The target is a winged helix-turn-helix transcriptional regulator from Chloroflexota, possibly just one domain of it.

Target sequence: MDPAILSSHDIVLNDESHEVIVRGELVHLTPIEYQLLRYLMSSPDRPVSKDTLFQNVWGYDMAGGTNLVEVAMRRLREKIEQDPSQPVYLLTVRGAGYKFNSQGVENQGAANQAA

Starting antibody Fv, numbered sequentially along each chain: VH: QVQLQESGAELVRPGASVKLSCKASGYDFTRLQMNWVKQRPGQGLEWIGNIYPRFDFANYNQKFKDKATLTVDKSSNTAYIQLSSPTSEDSAVYYCTRRKKYDFYWGQGTTLTVSA VL: DIQLTQSPALMSASPGEKVTMTCSASSSVNNVYWYQQKPRSSPKPWIYLSSKLYSGVPARFSGSGSGTSYSLTISSMEAEDAATYYCQQVNYYPWTFGGGTKLELK

Here is the predicted structure of the unmutated complex.
């Protein structure tokens, strides 16, 4: 395993070159979009609060920064997701923030089964 | 225009390692992933894995992890699949297929026959 | 692994008949691709993202479905449509194909 590669199905991220391939094609991400994706992929399947994302991606205190996280997440989804309005990788966790889903589509449909 | 030129048909003895090639042209080889697919008569299609030439990084179907090794030569725009210790179960047509987002381009396939 | 089960394995249709074949996934996927394969030929990309036709595919073909249930429909069978059709998912590793539906001209 190359320690510089983060990989989950259609997404492959090289942390040395800061390059990302999605669906077999190199995709341009802004520095913020790259760092947001990298942070989420490094802590898969766990919710990360908007405050935590802002602090770690933008590099300073969260006060007033959650709108920037929401905008960046939307733009990132537009580049990563097949359908940004129905994300499968970059999920919103209501009341907790955002999560990178590494497990597969079964977890997306679980709301109809478990709740 | 995209072309994938796969190596010619191979006849090998069991156990003799074999390496099949797929030479790409008509696109930037380093920007796109290359996939390998196996088809045995009457048994349909199986995904073996893919390789990302830019990162020299491969993903494998666990079923093939000990059988297949995927490599690239970026200077010749060529992808390779090496099959270790071939058996009759490895006799099949092997395809390379290039993915660009939602577009898959398939080579014509290489027939491998493993016989005693 | 996500198993794709195609039904029926074999079917026949006369010219002009409507043909529908299915692809069922063992757990939900985002979409499927469809391929047409004739003897001695590589699989040809036919439908992507469940419902979108590749360039050159006749308009009589359509695809539909979501979640675990997908279908390919030919509105009016033509002789050249006799082939084996495979569905594929490429959303999650390992990528998987269905076992195929062989469509013969009756």
């Amino acid at each position: 395993m190359d320690p510089a590669i983060l990989s989950s199905h259609d997404i492959v991220l090289n942390d040395e070159s800061h390059e990302v391939i999605v669906r077999g094609e190199l995709v341009h991400l802004t520095p913020i979009e790259y760092q947001l994706l990298r942070y989420l992929m490094s802590s898969p399947d766990r919710p990360v609060s908007k405050d935590t994302l802002f602090q770690n991606v933008w590099g300073y205190d969260m006060a007033g920064g959650t709108n920037l996280v929401e905008v960046a997440m939307r733009r990132l989804r537009e580049k990563i997701e097949q359908d940004p309005s129905q994300p499968v990788y970059l999920l919103t966790v209501r009341g907790a923030g955002y999560k990178f889903n590494s497990q597969g589509v079964e977890n997306q449909g679980a709301a109809n089964q478990a709740a | 225009q995209v072309q994938l030129q796969e190596s010619g048909a191979e006849l090998v003895r069991p156990g003799a390692s074999v390496k099949l090639s797929c030479k790409a042209s008509g696109y930037d080889f380093t920007r796109l992933q290359m996939n390998w697919v196996k088809q045995r008569p009457g048994q349909g299609l199986e995904w073996i894995g893919n390789i990302y030439p830019r990162f020299d990084f491969a993903n494998y179907n666990q079923k093939f992890k000990d059988k297949a090794t995927l490599t690239v030569d970026k200077s010749s725009n060529t992808a390779y699949i090496q099959l270790s210790s071939p058996t009759s179960e490895d006799s099949a047509v092997y395809y390379c297929t290039r993915r660009k987002k939602y577009d898959f381009y398939w080579g014509q396939g290489t027939t491998l026959t493993v016989s005693a | 692994d996500i198993q794709l089960t195609q039904s029926p394995a074999l079917m026949s249709a006369s010219p002009g008949e409507k043909v529908t074949m299915t692809c069922s996934a063992s757990s939900s996927v985002n979409n499927v691709y469809w391929y047409q394969q004739k003897p001695r030929s590589s699989p040809k990309p036919w439908i992507y993202l469940s419902s979108k036709l590749y360039s050159g595919v006749p308009a009589r073909f359509s695809g539909s479905g979501s979640g675990t249930s997908y279908s390919l429909t030919i509105s009016s069978m033509e002789a050249e449509d006799a082939a084996t059709y495979y569905c594929q998912q490429v959303n999650y590793y390992p990528w998987t194909f269905g076992g195929g539906t062989k469509l013969e001209l009756k």

However plausible, the structures and binding effects described here are computed predictions, not measurements.

## Trial 1: light-chain Y92F

Light-chain Y92, in CDR-L3, rests against target H9 and V105 and hydrogen-bonds to the V105 backbone. Does Y92F weaken or strengthen the predicted association?

It does neither, so the starting design remains the parent, the best design so far. Phenylalanine loses that hydrogen bond but also reaches target Y89 and G104, which may compensate.

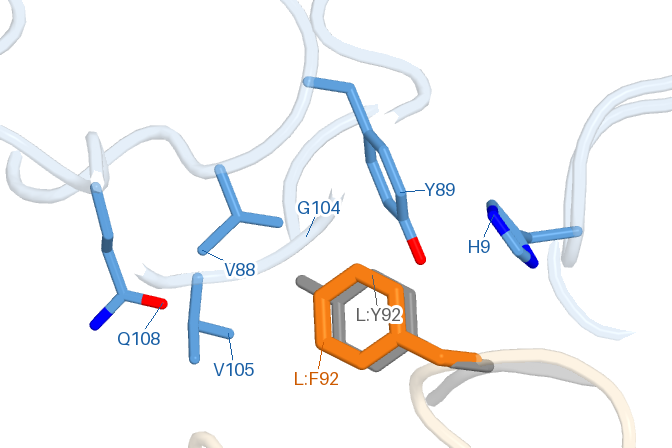
Light-chain Y92F, with the old side chain gray, the new one orange, and target residues including H9, Y89 and V105 blue. Each close-up shows one of several predicted models, with close polar atoms joined by dashes; the discussion ignores those that don't recur across predictions.

## Trial 2: heavy-chain F57G

Heavy-chain F57, in CDR-H2, covers the target's strand residues I5, S7 and V12. True or false: F57G strengthens predicted binding?

False; it becomes far weaker, and the parent stays. The complex can no longer be modelled reliably. Removing the ring probably uncovers a hydrophobic patch, and glycine may also loosen the loop.

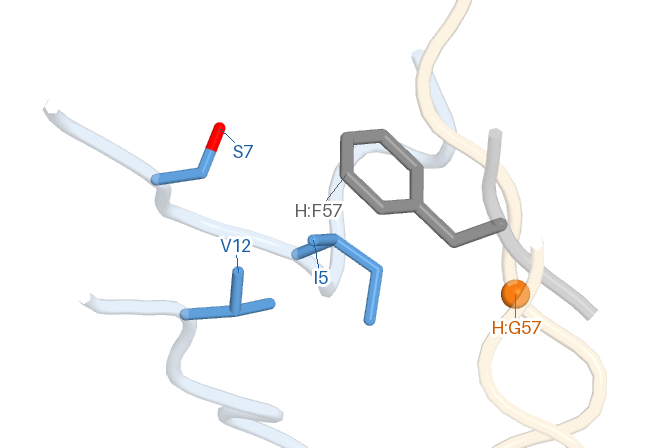
Heavy-chain F57G with target I5, S7 and V12.

## Trial 3: light-chain Y93F

Light-chain Y93, in CDR-L3, lies against target H9 and hydrogen-bonds to it through both backbone and side chain. Would Y93F be expected to bind better or worse than the parent?

About the same, and it is not kept. The packing and the bond from the binder's backbone survive, so the lost hydroxyl appears to contribute little.

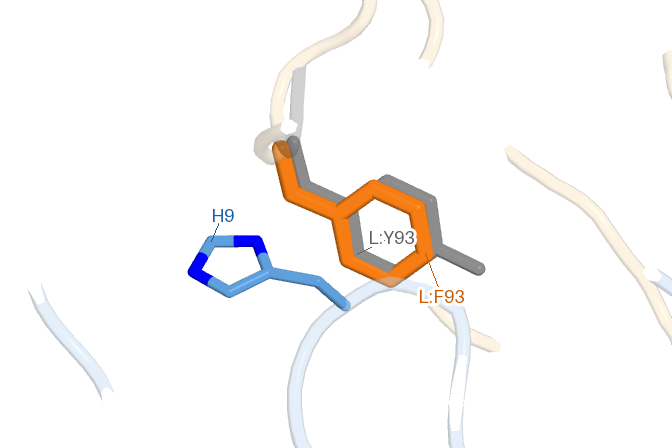
Light-chain Y93F with target H9.

## Trial 4: heavy-chain R54K

Heavy-chain R54, in CDR-H2, forms a salt bridge with target E19 and lies along both E19 and L26. Should R54K be considered a downgrade?

Yes, a large one in the prediction, so arginine stays. No dependable bound arrangement emerges. Since lysine is also positive, charge alone seems insufficient; arginine's reach and flat guanidinium group may matter.

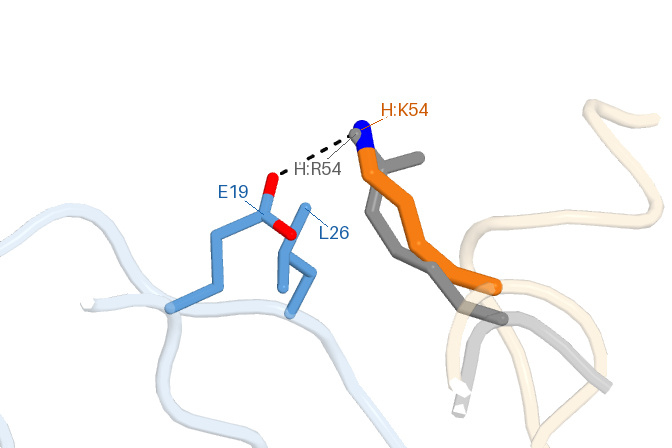
Heavy-chain R54K with target E19 and L26.

## Trial 5: heavy-chain L32Y and light-chain V90S

Heavy-chain L32, in CDR-H1, contacts target E25, while light-chain V90, in CDR-L3, only grazes target D10. Do L32Y and V90S together weaken or strengthen the modelled association?

They do neither, and both are dropped. Each new residue has much the same contact as the old, although heavy-chain K100 loses touch with target E25. Both sites may be tolerant, or the effects may cancel.

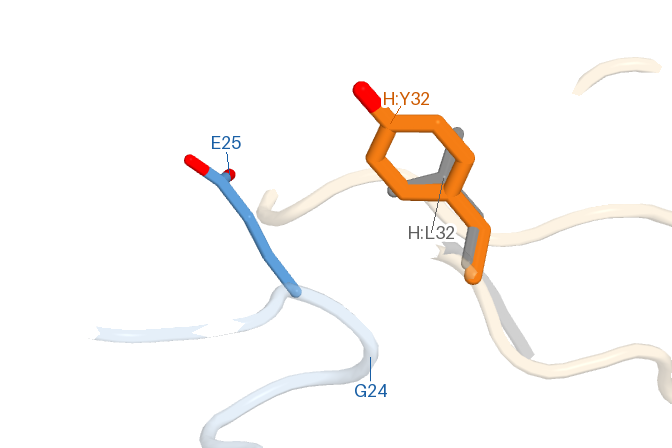
Heavy-chain L32Y with target G24 and E25.

## Trial 6: heavy-chain R31H

Heavy-chain R31, in CDR-H1, sits against target L26, and their backbones share a hydrogen bond. True or false: R31H improves predicted binding?

False; it is essentially unchanged, and the parent stands. Histidine preserves both interactions, plausibly because a bond between backbones needs no particular side chain.

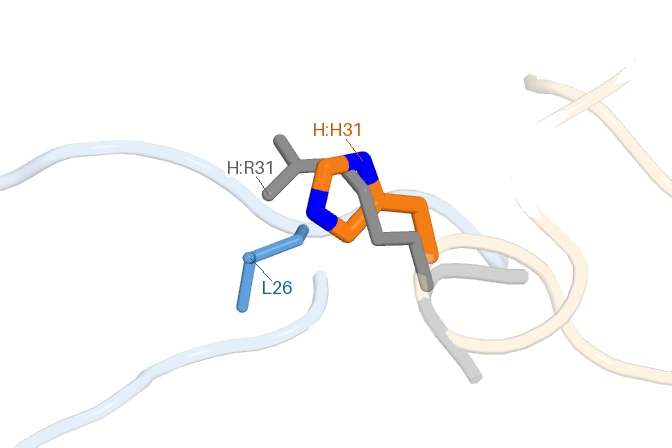
Heavy-chain R31H with target L26.

## Trial 7: heavy-chain F57M

F57M replaces the heavy-chain ring over target I5, S7 and V12 with a flexible, nonpolar side chain. Would this variant bind better or worse than the parent?

Far worse, by prediction, and it is discarded. Its placement on the target is too uncertain to read contacts from. Hydrophobicity alone apparently cannot replace a broad, rigid ring.

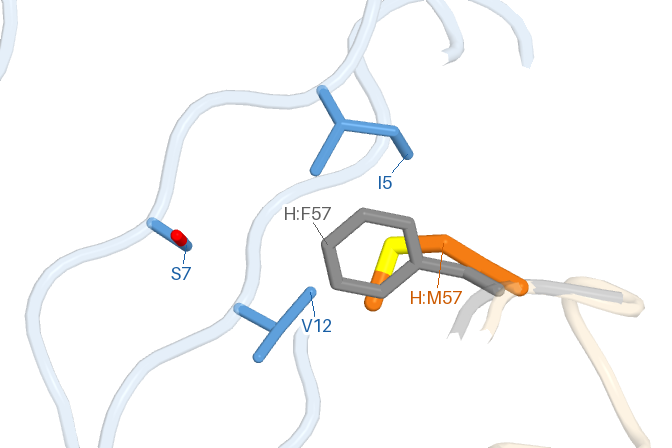
Heavy-chain F57M with target I5, S7 and V12.

## Trial 8: light-chain N30L

Light-chain N30, in CDR-L1, only brushes the target's loop residues V88 and V105. Is N30L a downgrade from the parent?

No, it is a predicted upgrade and becomes the parent. Leucine settles against target V88, whose nonpolar side chain probably favors a hydrocarbon neighbor over an amide. The gain comes despite the loss of the backbone bond between heavy-chain R31 and target L26.

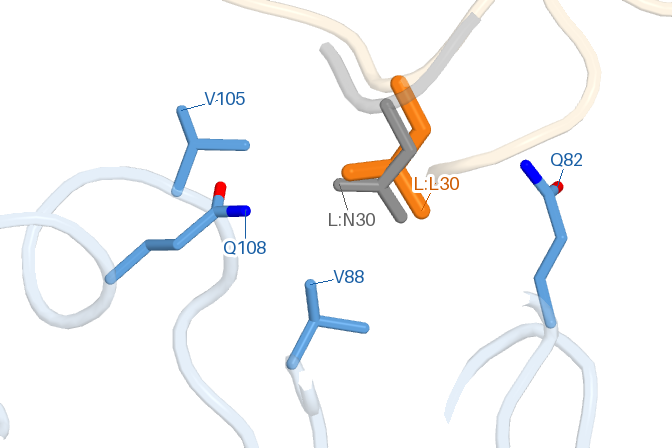
Light-chain N30L with target Q82, V88, V105 and Q108.

## Trial 9: light-chain N91L

Light-chain N91, in CDR-L3, makes only marginal contact with target H9, Q82 and Y89. Does N91L weaken or strengthen the computed association?

It strengthens it, and joins N30L in the parent. Leucine fits against target V88 and Y89, and its backbone hydrogen-bonds to Y89, likely extending the nonpolar contact begun by light-chain L30. Hydrogen bonds also appear from heavy-chain Q33 and Y52 to target D10, and from heavy-chain N59 to target S7, so the whole Fv may sit better.

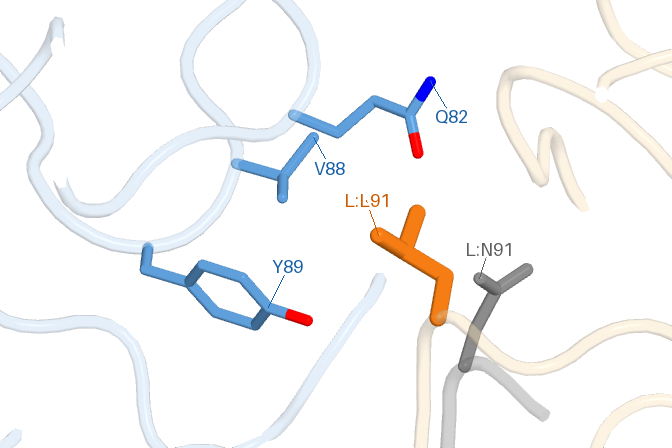
Light-chain N91L with target Q82, V88 and Y89.

## Trial 10: heavy-chain F57I

F57I puts a branched side chain where the heavy-chain phenylalanine meets target I5, S7 and V12. True or false: this strengthens predicted binding?

False; it gets weaker, and phenylalanine stays. Isoleucine reaches only I5, and target D10 loses its hydrogen bonds to heavy-chain Q33 and Y52. Together with the glycine and methionine results, this suggests that spanning the patch takes a ring.

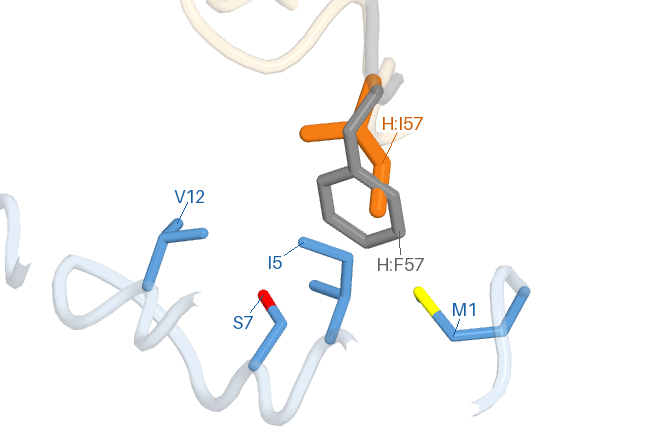
Heavy-chain F57I with target M1, I5, S7 and V12.

## Trial 11: light-chain L30R and N31D

In the parent's CDR-L1, light-chain L30 touches target Q86 and V88, while light-chain N31 skims target Q82. Would L30R with N31D bind better or worse?

Worse, in the prediction, so neither is kept. Arginine contacts target Q86 and bonds to its backbone but leaves V88, while aspartate hydrogen-bonds to target Q82. Heavy-chain Q33 and Y52 lose their bonds to target D10. The new polar contacts may not repay these losses, though neither substitution can be blamed alone.

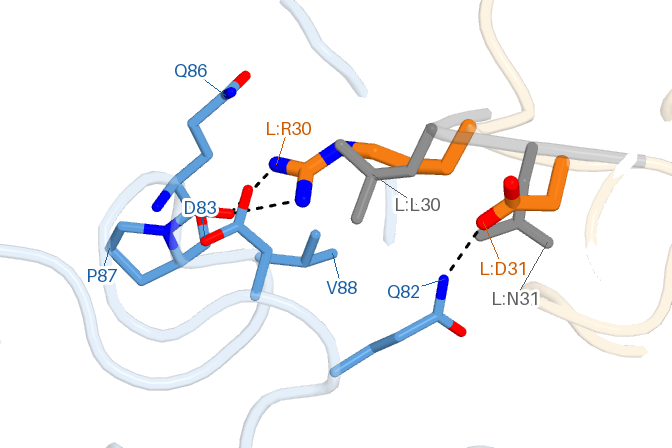
Light-chain L30R and N31D with target residues including Q82, Q86 and V88.

## Trial 12: heavy-chain Y102W

Heavy-chain Y102, in CDR-H3, now only just reaches target R23 and Q82. Should Y102W count as a downgrade?

No, it is predicted to be a lateral move, and the parent is retained. Tryptophan finds no stable contact, suggesting a peripheral position. Hydrogen bonds to target D10 disappear elsewhere without evident cost, so their loss is unlikely to explain the preceding setbacks by itself.

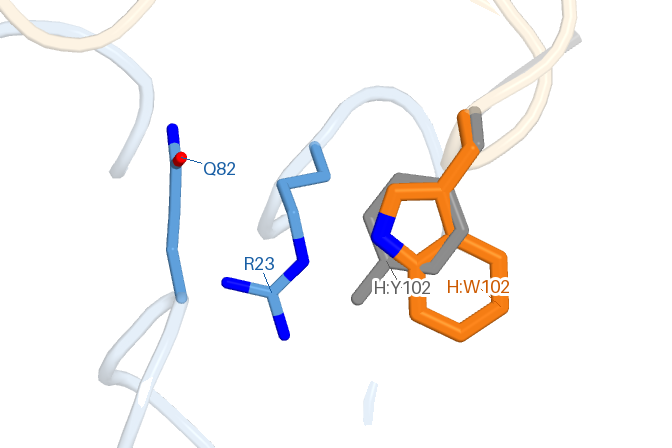
Heavy-chain Y102W with target R23 and Q82.

## Trial 13: light-chain Y93A

In this parent, light-chain Y93 presses against target H9 and D10 and hydrogen-bonds to both. Does Y93A weaken or strengthen the predicted association?

It does neither, and tyrosine stays. Alanine retains only the bond from its backbone to target H9, while the backbone of light-chain V90 gains one to target Q82. As with Y93F, the side-chain contacts seem dispensable.

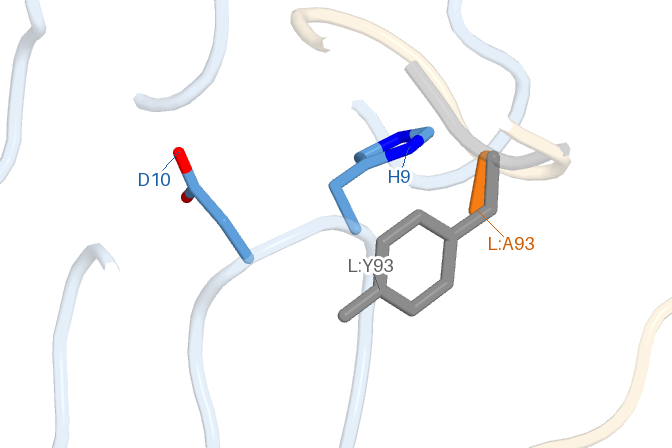
Light-chain Y93A with target H9 and D10.

## Trial 14: heavy-chain R54Y

R54Y places a neutral ring where the heavy-chain arginine pairs with target E19 and touches L26. True or false: this tightens modelled binding?

False; it weakens, and the substitution is dropped. Tyrosine still lies against E19 but loses the salt bridge and the L26 contact. Given the lysine result, this site probably needs arginine's charge and shape together.

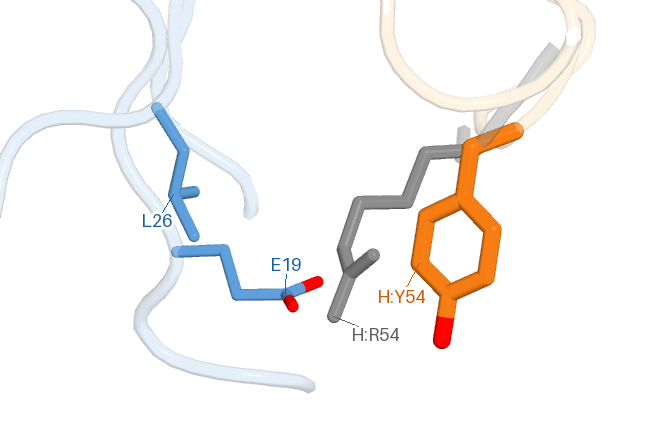
Heavy-chain R54Y with target E19 and L26.

## Trial 15: heavy-chain R31F

Heavy-chain R31 still leans on target L26, now without the backbone bond. Would R31F be expected to bind better or worse than the parent?

Neither; it is about the same and is not adopted. Phenylalanine keeps the L26 contact, as histidine does, so the site appears fairly indifferent to charge and shape.

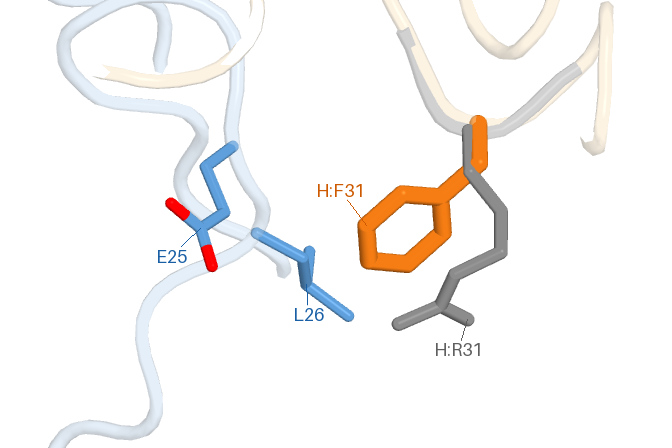
Heavy-chain R31F with target E25 and L26.

## Trial 16: heavy-chain F55I

Heavy-chain F55, in CDR-H2, nestles among the target's strand residues I5, V12, N14, E19 and I21. Is F55I a downgrade?

Yes, predicted binding falls, and the parent stands. Isoleucine makes only glancing contact with target I5, V12 and N14, and neighboring heavy-chain R54 loses its packing against target E19. The smaller side chain likely leaves the site underfilled.

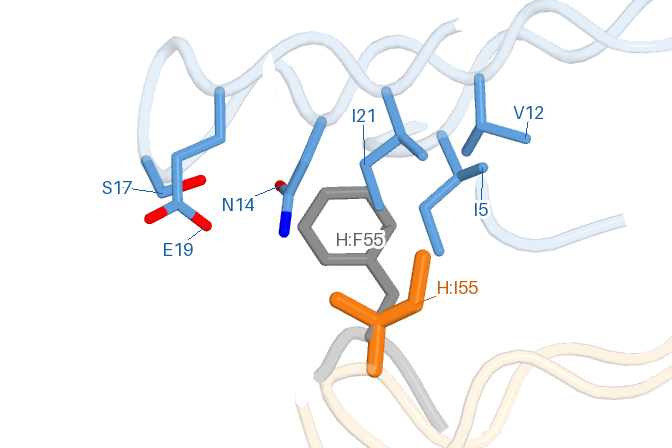
Heavy-chain F55I with target I5, V12, N14, S17, E19 and I21.

## Trial 17: light-chain N31S and Y92F

Light-chain N31 scarcely reaches target Q82, while light-chain Y92 now lies against target H9, Y89, G104 and V105 and hydrogen-bonds to Q108. Do N31S and Y92F together weaken or strengthen the predicted association?

They strengthen it, and both are carried forward. Serine hydrogen-bonds to target Q82, which light-chain L49 now contacts too. Phenylalanine gives up the Q108 bond and adds target V88 to its packing. A closer fit to these loops may explain the gain. Y92F alone is neutral in trial 1, but on a different parent, and N31S is never tried alone, so the credit belongs to the pair.

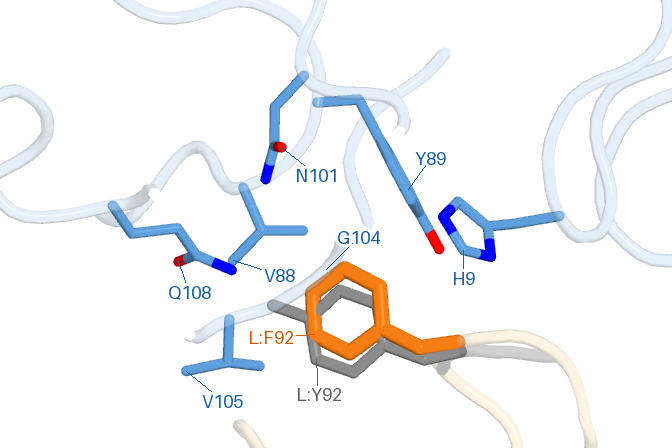
Light-chain Y92F with target residues including H9, V88, Y89, G104 and V105.

## The resulting design

The best design carries light-chain N30L, N31S, N91L and Y92F. It is predicted to bind far better than the starting design, and its interface is modelled with confidence.

Final sequence: VH: QVQLQESGAELVRPGASVKLSCKASGYDFTRLQMNWVKQRPGQGLEWIGNIYPRFDFANYNQKFKDKATLTVDKSSNTAYIQLSSPTSEDSAVYYCTRRKKYDFYWGQGTTLTVSA VL: DIQLTQSPALMSASPGEKVTMTCSASSSVLSVYWYQQKPRSSPKPWIYLSSKLYSGVPARFSGSGSGTSYSLTISSMEAEDAATYYCQQVLFYPWTFGGGTKLELK

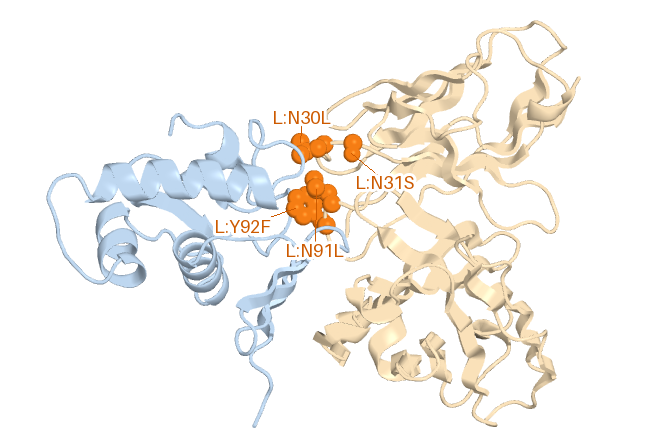
The whole final complex, with the target pale blue, the binder pale orange, and side chains that differ from the start as orange spheres.

## What the predictions favor

On the target's strands, the predictions favor an intact CDR-H2: heavy-chain F55 and F57 as rings over the patch around target I5 and V12, and heavy-chain R54 paired with target E19. Every replacement tried at these positions lowers predicted binding, even conservative ones, so avoid shrinking the rings or treating lysine as equivalent to arginine.

On the target's loops, they favor nonpolar side chains around V88 and Y89, supplied by leucines at light-chain 30 and 91. They also favor phenylalanine at light-chain 92 combined with a small polar serine at light-chain 31, facing target Q82. Avoid the charged pair of arginine and aspartate at light-chain 30 and 31, which fares worse despite forming new hydrogen bonds.

Heavy-chain 31 and 102 and light-chain 93 accept the substitutions tried without predicted benefit, as do heavy-chain 32 and light-chain 90 when changed together. The favored binder keeps its heavy-chain anchor on the strands and fits its light chain closely around target Q82, V88 and Y89.